Engineer: The target is the protein component of ribonuclease P from a PVC group bacterium: MSTRLPGAKYRSVFDSGRVLKGRLMSAWVVRKPDAGRQAGVVVSKKSFHDAVDRNRAKRIMREAFRLSVDQVPGDSDWVLVGRSSLRGKKVADVAAELRWMCGRC

The starting binder is a nanobody, numbered sequentially along its chain: QVQLVETGGGLVQPGGSLKLSCAASGSTSGIYEMGWYRQAPGKQRELVATMTYTGLTDSEDSVKGRFTISRDNAKNTVYLQMNSLKPEDTAVYYCNAESVDEGDDDYWGQGTQVTVSS

Computed backbone of the complex, before any changes:
Amino acid sequence: MSTRLPGAKYRSVFDSGRVLKGRLMSAWVVRKPDAGRQAGVVVSKKSFHDAVDRNRAKRIMREAFRLSVDQVPGDSDWVLVGRSSLRGKKVADVAAELRWMCGRC
Amino acid sequence: QVQLVETGGGLVQPGGSLKLSCAASGSTSGIYEMGWYRQAPGKQRELVATMTYTGLTDSEDSVKGRFTISRDNAKNTVYLQMNSLKPEDTAVYYCNAESVDEGDDDYWGQGTQVTVSS
């Protein structure tokens, strides 16, 4: 039901996931039977120095994932890493890139 | 619920070296980025070096080439190797961790004093 990846699963997605590189974010994606349309979102302090900017970037990525869930494979878990180019972008921009990514996983 | 414990601070002569350690415990599997900040008396806390789980690092220009951040994922520990220490490196050094868990808050250690003096 929840689209939010539990913290306990982040490392396995990073360690074994296929990497998809976009302009606004990079994604790690695993496909496995016990995965289920969940995403974690992170940003680095190198890319987003200010905490307010980091929190906004995370919210935008989470909402974009929720809006794109119909395109997400049912057996997939994701971690989305925001790039600095995400600054100033809107949910619709991120959702478009995410739909592009979903077509390639 | 992440707890951070710093060790390795102390008094050292100019040109000396110290290695700081920060061990994380608790709900550590959600930690994406760990690093070090420092605060000298009368100054604001400033970034020294950080490292993401994927190995991406950043550091303050004044410490590049002298300080090296590293991590041991199995121990949930980050290290700061500080070489060629100068008196201006004197500060309290704080470990920081950012978790993907609810709340979006950073976790901070209590700090360890580094003093560079003759």
């Amino acid at each position: 039901m929840s689209t939010r990846l539990p913290g306990a699963k982040y490392r396995s997605v990073f360690d074994s996931g296929r990497v998809l590189k976009g302009r606004l974010m990079s994604a790690w994606v695993v496909r496995k039977p016990d995965a289920g349309r969940q995403a974690g979102v992170v940003v680095s302090k190198k890319s987003f120095h200010d905490a307010v900017d980091r929190n906004r970037a995370k919210r935008i990525m989470r909402e974009a994932f929720r809006l794109s869930v119909d395109q997400v494979p049912g057996d997939s878990d994701w971690v989305l890493v925001g790039r600095s180019s995400l600054r100033g972008k809107k949910v619709a921009d991120v959702a478009a890139e995410l739909r592009w990514m979903c077509g390639r996983c | 619920q992440v707890q951070l414990v710093e060790t390795g601070g102390g008094l050292v002569q100019p040109g000396g070296s110290l290695k700081l350690s920060c061990a994380a415990s608790g709900s550590t599997s959600g930690i994406y980025e760990m690093g070090w900040y420092r605060q000298a008396p009368g100054k604001q806390r400033e970034l020294v070096a950080t490292m993401t789980y994927t190995g991406l690092t950043d550091s303050e220009d004044s410490v590049k080439g002298r300080f090296t951040i590293s991590r041991d994922n199995a121990k949930n520990t980050v290290y700061l190797q500080m070489n060629s220490l100068k008196p201006e490196d004197t500060a309290v050094y704080y470990c920081n961790a950012e978790s993907v868990d609810e709340g979006d808050d950073d976790y901070w250690g209590q700090g360890t004093q580094v003093t560079v003096s003759s």

What is the site like?

Analyst: It is strongly basic. The target's helices contribute R11, R54, K58 and R62, along with G7, A8, Y10, F14 and D15. Its strands supply W28, V41, V42 and V81, and its loops add R4, H49 and the stretch from V43 to K46. Every structure and outcome here is a prediction, and no binding measurements are involved. Each variant is compared with the template, meaning the best design so far.

Engineer: Take Y32G, in the binder's CDR1. How would you characterise its predicted impact on the bound state?

Analyst: The starting design has no reliable placement on the target, so Y32 has no contacts I can name. The bound state is predicted to be destabilised. The variant is just as hard to place, so contacts offer no explanation, and Y32 stays.

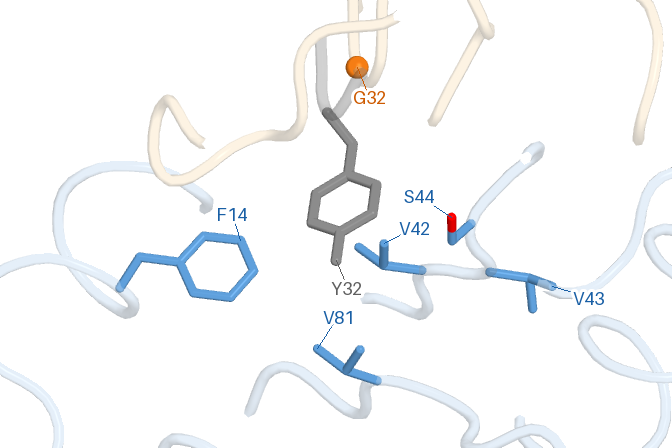
Y32G near target F14, V42, V43, S44 and V81, with the old side chain gray, the new one orange and target residues blue. Dashes in these pictures mark polar contacts in a single prediction; a bond that most other predictions lack is treated as absent in the text.

Engineer: Is E33Y in CDR1, together with T52H in CDR2, expected to be affinity-enhancing or affinity-reducing?

Analyst: Neither original residue has a known partner in this template. The pair is expected to be reducing, and the pose remains uncertain. Giving up an acid may be costly against a basic target, but the replacements cannot be judged separately. Both are dropped.

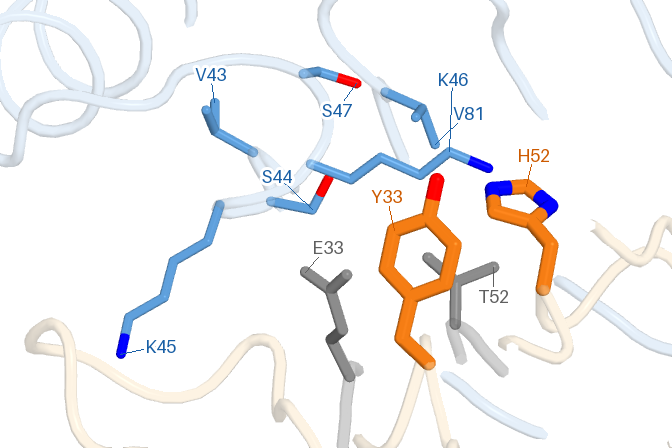
E33Y and T52H, shown with target residues V43 to S47 and V81.

Engineer: Would N96Y, at the base of CDR3, help or hurt the modelled interaction?

Analyst: With N96's contacts undefined, I have only the overall prediction, which is that it hurts. The larger aromatic side chain brings no dependable pose, so the cause is unclear and the template is unchanged.

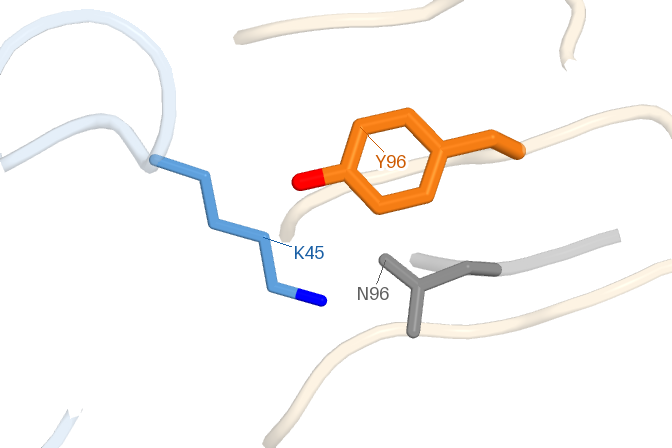
N96Y, shown with target K45.

Engineer: Weaker or stronger in the predictions: the binder with S29N in CDR1 and Y53V in CDR2?

Analyst: Neither S29 nor Y53 can be placed against the target here. The variant is predicted to be weaker. Its position is also unresolved, and either replacement could be responsible, so neither is kept.

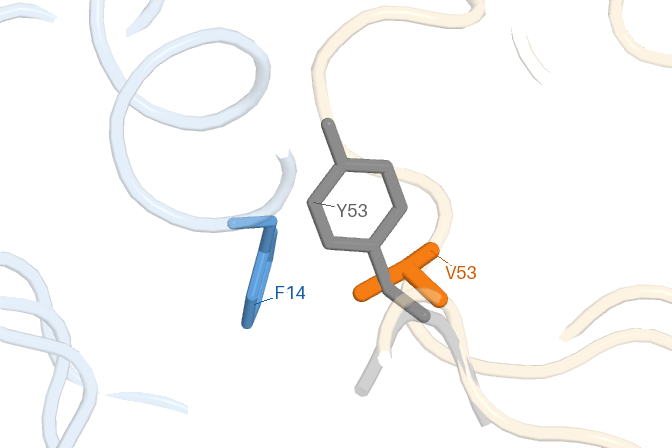
Y53V near target F14, with the old binder laid onto the new pose.

Engineer: What is the computed impact of D106W, in CDR3, on the bound state?

Analyst: D106 has no identifiable partner in the starting design. The bound state is predicted to be destabilised, again without a trustworthy pose. Removing negative charge may suit this surface poorly, though no contacts confirm that. The starting design remains the template.

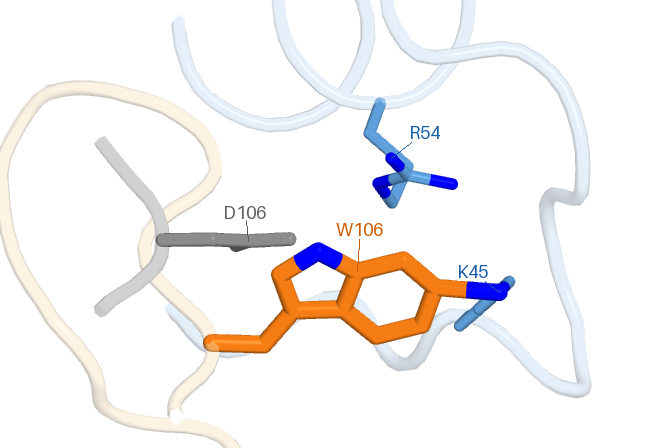
D106W, shown with target K45 and R54.

Engineer: Do you expect G30S, in CDR1, to enhance or reduce affinity?

Analyst: G30's surroundings are likewise unknown. I expect it to enhance affinity. The binder now takes a definite pose, with S30 resting against target G7. Serine is less flexible than glycine and may steady the loop, while being small enough to sit close to the target's helix. G30S enters the template.

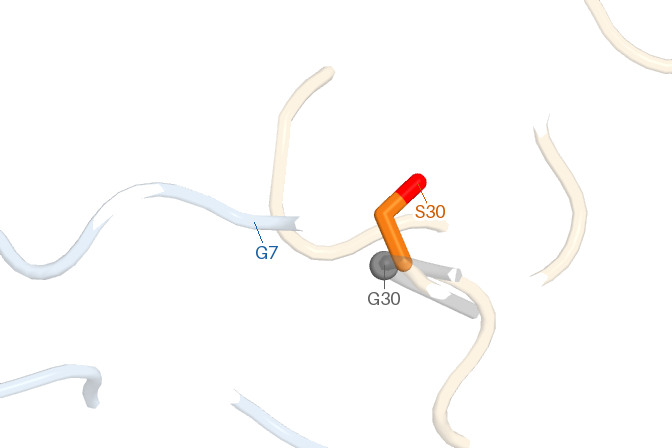
G30S, shown with target G7.

Engineer: V100, in CDR3, lies against target G7 and Y10. Would V100G help or hurt?

Analyst: It is predicted to help a great deal. The backbone of G100 hydrogen-bonds to target Y10 and R62. CDR1 also gains contacts: S29 meets target A8, S30 reaches Y10, and Y32 meets V43. The salt bridge from binder D106 to target K45 is lost.

The branched valine probably holds the loop away from the surface, whereas glycine lets the main chain approach and bond. A side chain can be in contact and still be in the way. V100G is carried forward.

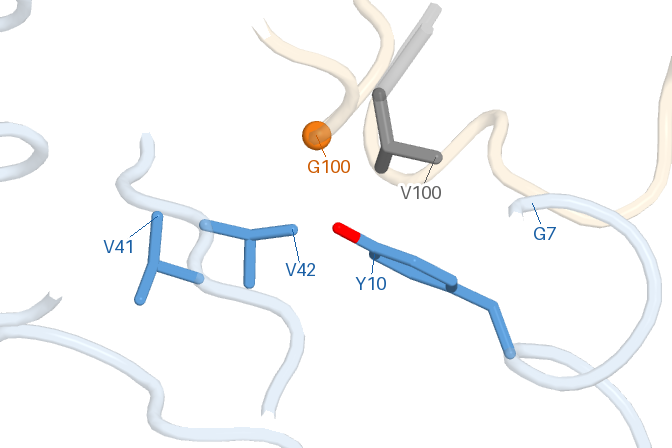
V100G, shown with target G7, Y10, V41 and V42.

Engineer: Its neighbour S99 only grazes target K58. Weaker or stronger with S99Y?

Analyst: Predicted to be weaker. Y99 still only brushes K58. Binder D101 gains contact with target R4 and a salt bridge to R62, but the backbone hydrogen bonds from binder G100 to target Y10 and from binder N73 to target R11 disappear. The bulky ring seems to disturb the loop's fit while adding little contact itself. S99 stays.

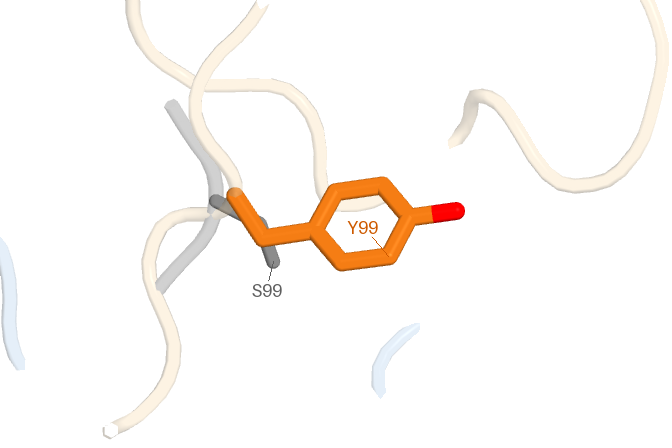
S99Y, with no target residue close enough to be drawn.

Engineer: E33, in CDR1, sits against target S44 and K45 and hydrogen-bonds to the K45 backbone. How would you characterise the impact of E33S?

Analyst: The bound state is predicted to be severely destabilised, and the binder can no longer be placed with confidence. Serine is uncharged and probably too short to make that bond. This suggests that the glutamate anchors the binder to the target's loop, which also fits the poor prediction for the variant containing E33Y. E33 is retained.

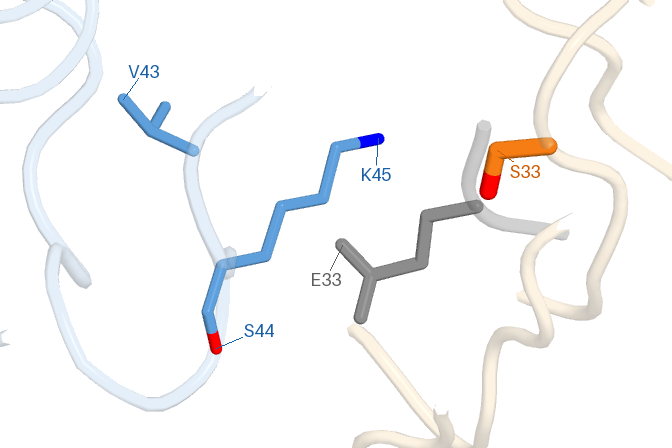
E33S, shown with target V43, S44 and K45.

Engineer: E102, in CDR3, contacts target R4 and R62, forming a salt bridge with R4. Is E102G expected to be enhancing or reducing?

Analyst: Expected to be neither. G102 scarcely reaches either arginine, and binder N73 loses its backbone bond to target R11, yet the prediction hardly moves. The salt bridge may contribute little because water competes well for exposed charges. The template keeps E102.

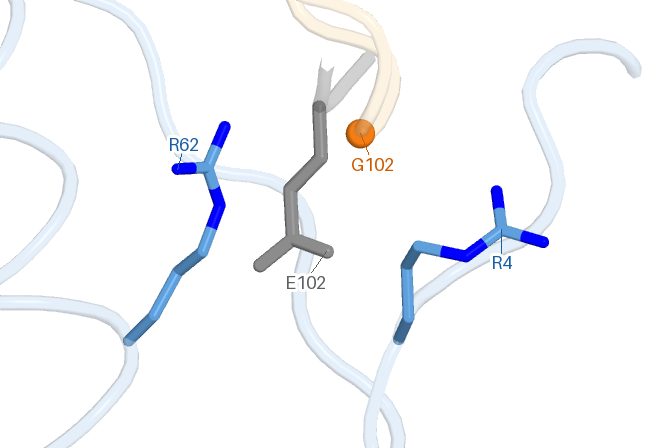
E102G, shown with target R4 and R62.

Engineer: D58, at the end of CDR2, rests against target K46. Would D58W help or hurt?

Analyst: The prediction is that it helps. W58 lies against the same lysine. Elsewhere, binder D104 gains a salt bridge to target K58 and D106 regains its bridge to K45, while the N73 bond to target R11 is lost.

The aspartate has no salt bridge with K46 to give up, and a broad indole ring can cover a lysine's hydrocarbon stem. That may explain the gain, although the distant bridges could contribute too. D58W joins the template.

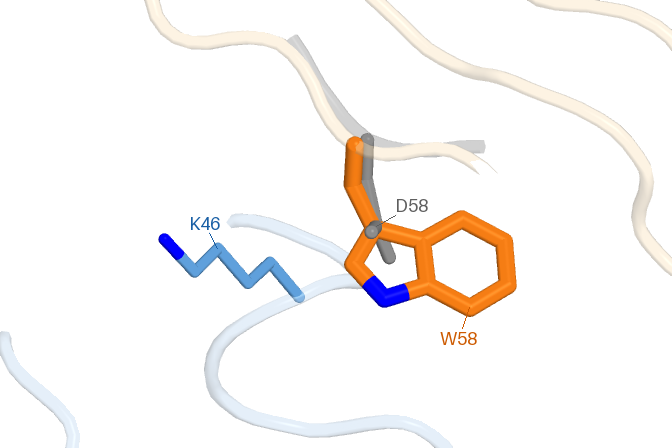
D58W, shown with target K46.

Engineer: Y53, in CDR2, contacts target R11, F14 and D15 and hydrogen-bonds to D15. Weaker or stronger with Y53A?

Analyst: Far weaker, by prediction. A53 touches only F14. Tyrosine appears well matched to this helix, offering a ring for F14 and the stem of R11, and a hydroxyl for D15. Alanine supplies neither feature. Nor does valine, although that earlier variant also carries S29N. Y53 stays.

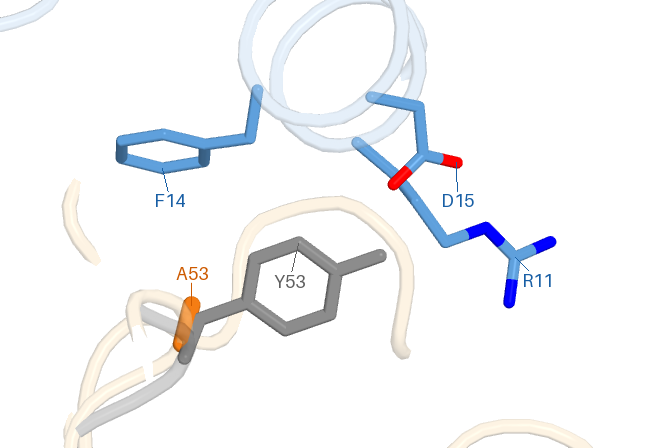
Y53A, shown with target R11, F14 and D15.

Engineer: L56, in CDR2, lies against target K46, and D106 forms a salt bridge with K45. What is the impact of L56E with D106E?

Analyst: The bound state is predicted to be stabilised. E56 still lies against K46, and E106 still bridges to K45, so the contacts alone do not explain the gain. Extra negative charge near the lysines may help, as may the longer reach at 106. Neither replacement can take the credit alone, and both go into the template.

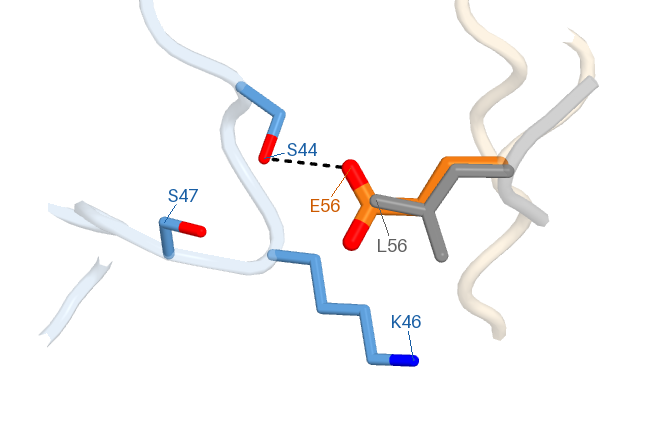
L56E, shown with target S44, K46 and S47.

Engineer: E98, in CDR3, forms a salt bridge with target R54. Is E98D expected to raise or lower affinity?

Analyst: No real change is expected. D98 pairs with target K45 instead. With several basic residues nearby, the shorter acid apparently finds a comparable partner. E98 remains in the template.

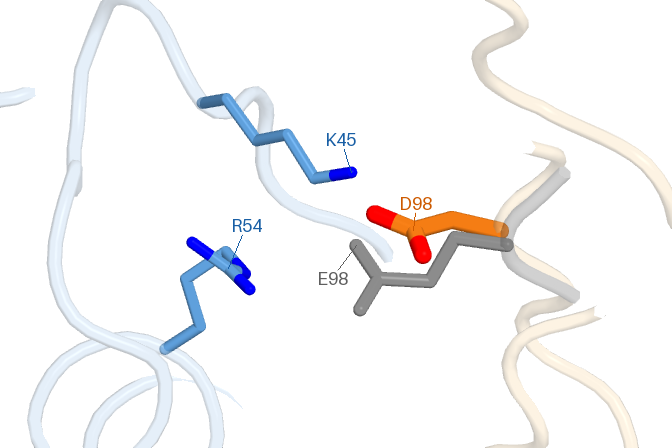
E98D, shown with target K45 and R54.

Engineer: Y32 now nestles against target F14, V42, V43 and S44. Would Y32F help or hurt?

Analyst: Neither, really, in the prediction. F32 keeps the same neighbours, while binder E98 gains packing against target R54 and E106 gains a salt bridge to it. The hydroxyl seems dispensable on this largely nonpolar patch. The ring probably does the work, consistent with the predicted loss for Y32G. The template keeps tyrosine.

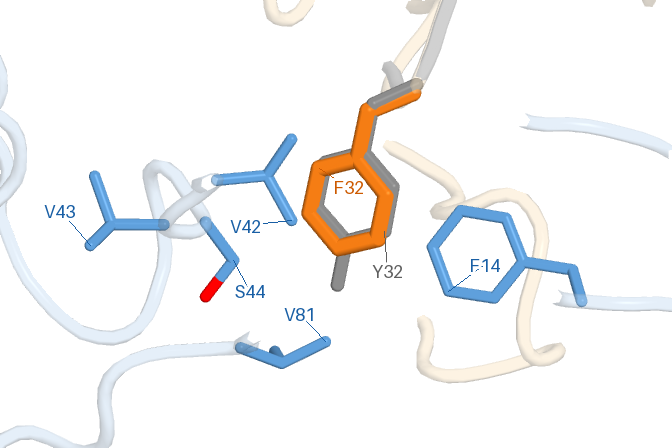
Y32F, shown with target F14, V42, V43, S44 and V81.

Engineer: T52, in CDR2, makes only glancing contact with target S44. Weaker or stronger with T52N?

Analyst: Predicted to be much weaker. N52 has no lasting contact with the target, and the pose shifts. In CDR1, T28 loses its backbone bond to target R11, S29 leaves A8, and S30 leaves Y10. Binder Y32 gains a hydrogen bond and D105 a salt bridge, both to target K58, but binder R71 comes close to target R11, where like charges repel.

Threonine may support the shape of the binding loops despite touching so little. The variant containing T52H fits that reading without isolating it. T52 stays.

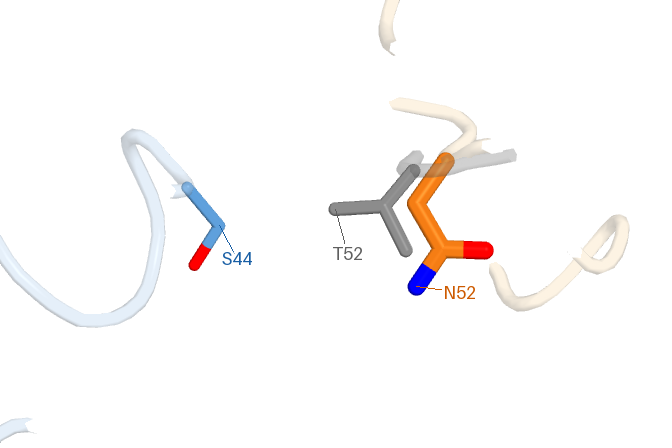
T52N, shown with target S44.

Engineer: Which design comes out best overall?

Analyst: The one carrying G30S, L56E, D58W, V100G and D106E. It has a confidently modelled interface and is predicted to bind far better than the start: QVQLVETGGGLVQPGGSLKLSCAASGSTSSIYEMGWYRQAPGKQRELVATMTYTGETWSEDSVKGRFTISRDNAKNTVYLQMNSLKPEDTAVYYCNAESGDEGDDEYWGQGTQVTVSS

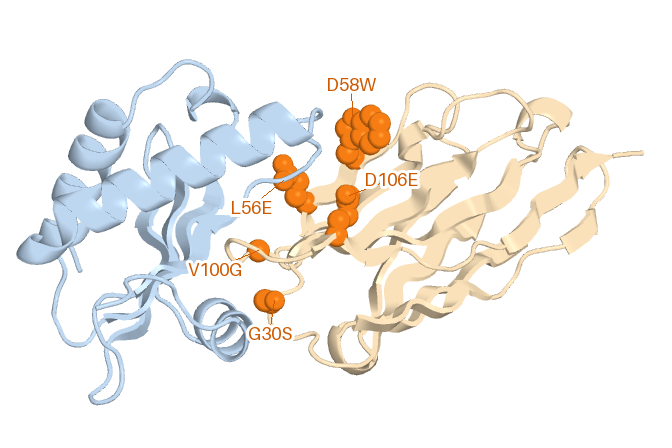
The whole final complex, with the target pale blue, the binder pale orange and the side chains that differ from the start as orange spheres.

Engineer: So what does this target want from a binder?

Analyst: The predictions favor an aromatic ring at binder position 32, against target F14, V42 and V43, and tyrosine at 53, spanning R11, F14 and D15. Near target G7 and Y10 they favor a close approach, with serine at 30 and glycine at 100.

The target's lysine loop suits a mixture of acids and rings. Binder E33 bonds to the K45 backbone, E106 pairs with its charge, Y37 and N96 hydrogen-bond to it, and E56 and W58 lie against K46. Other acidic contacts look more forgiving, since position 98 accepts aspartate and 102 tolerates glycine.

The predictions argue against trimming E33 or Y53, removing the ring at 32, adding bulk at 99, or replacing T52 with asparagine. Large aromatics at 96 and 106 also look unfavorable, though that evidence comes from designs with uncertain poses.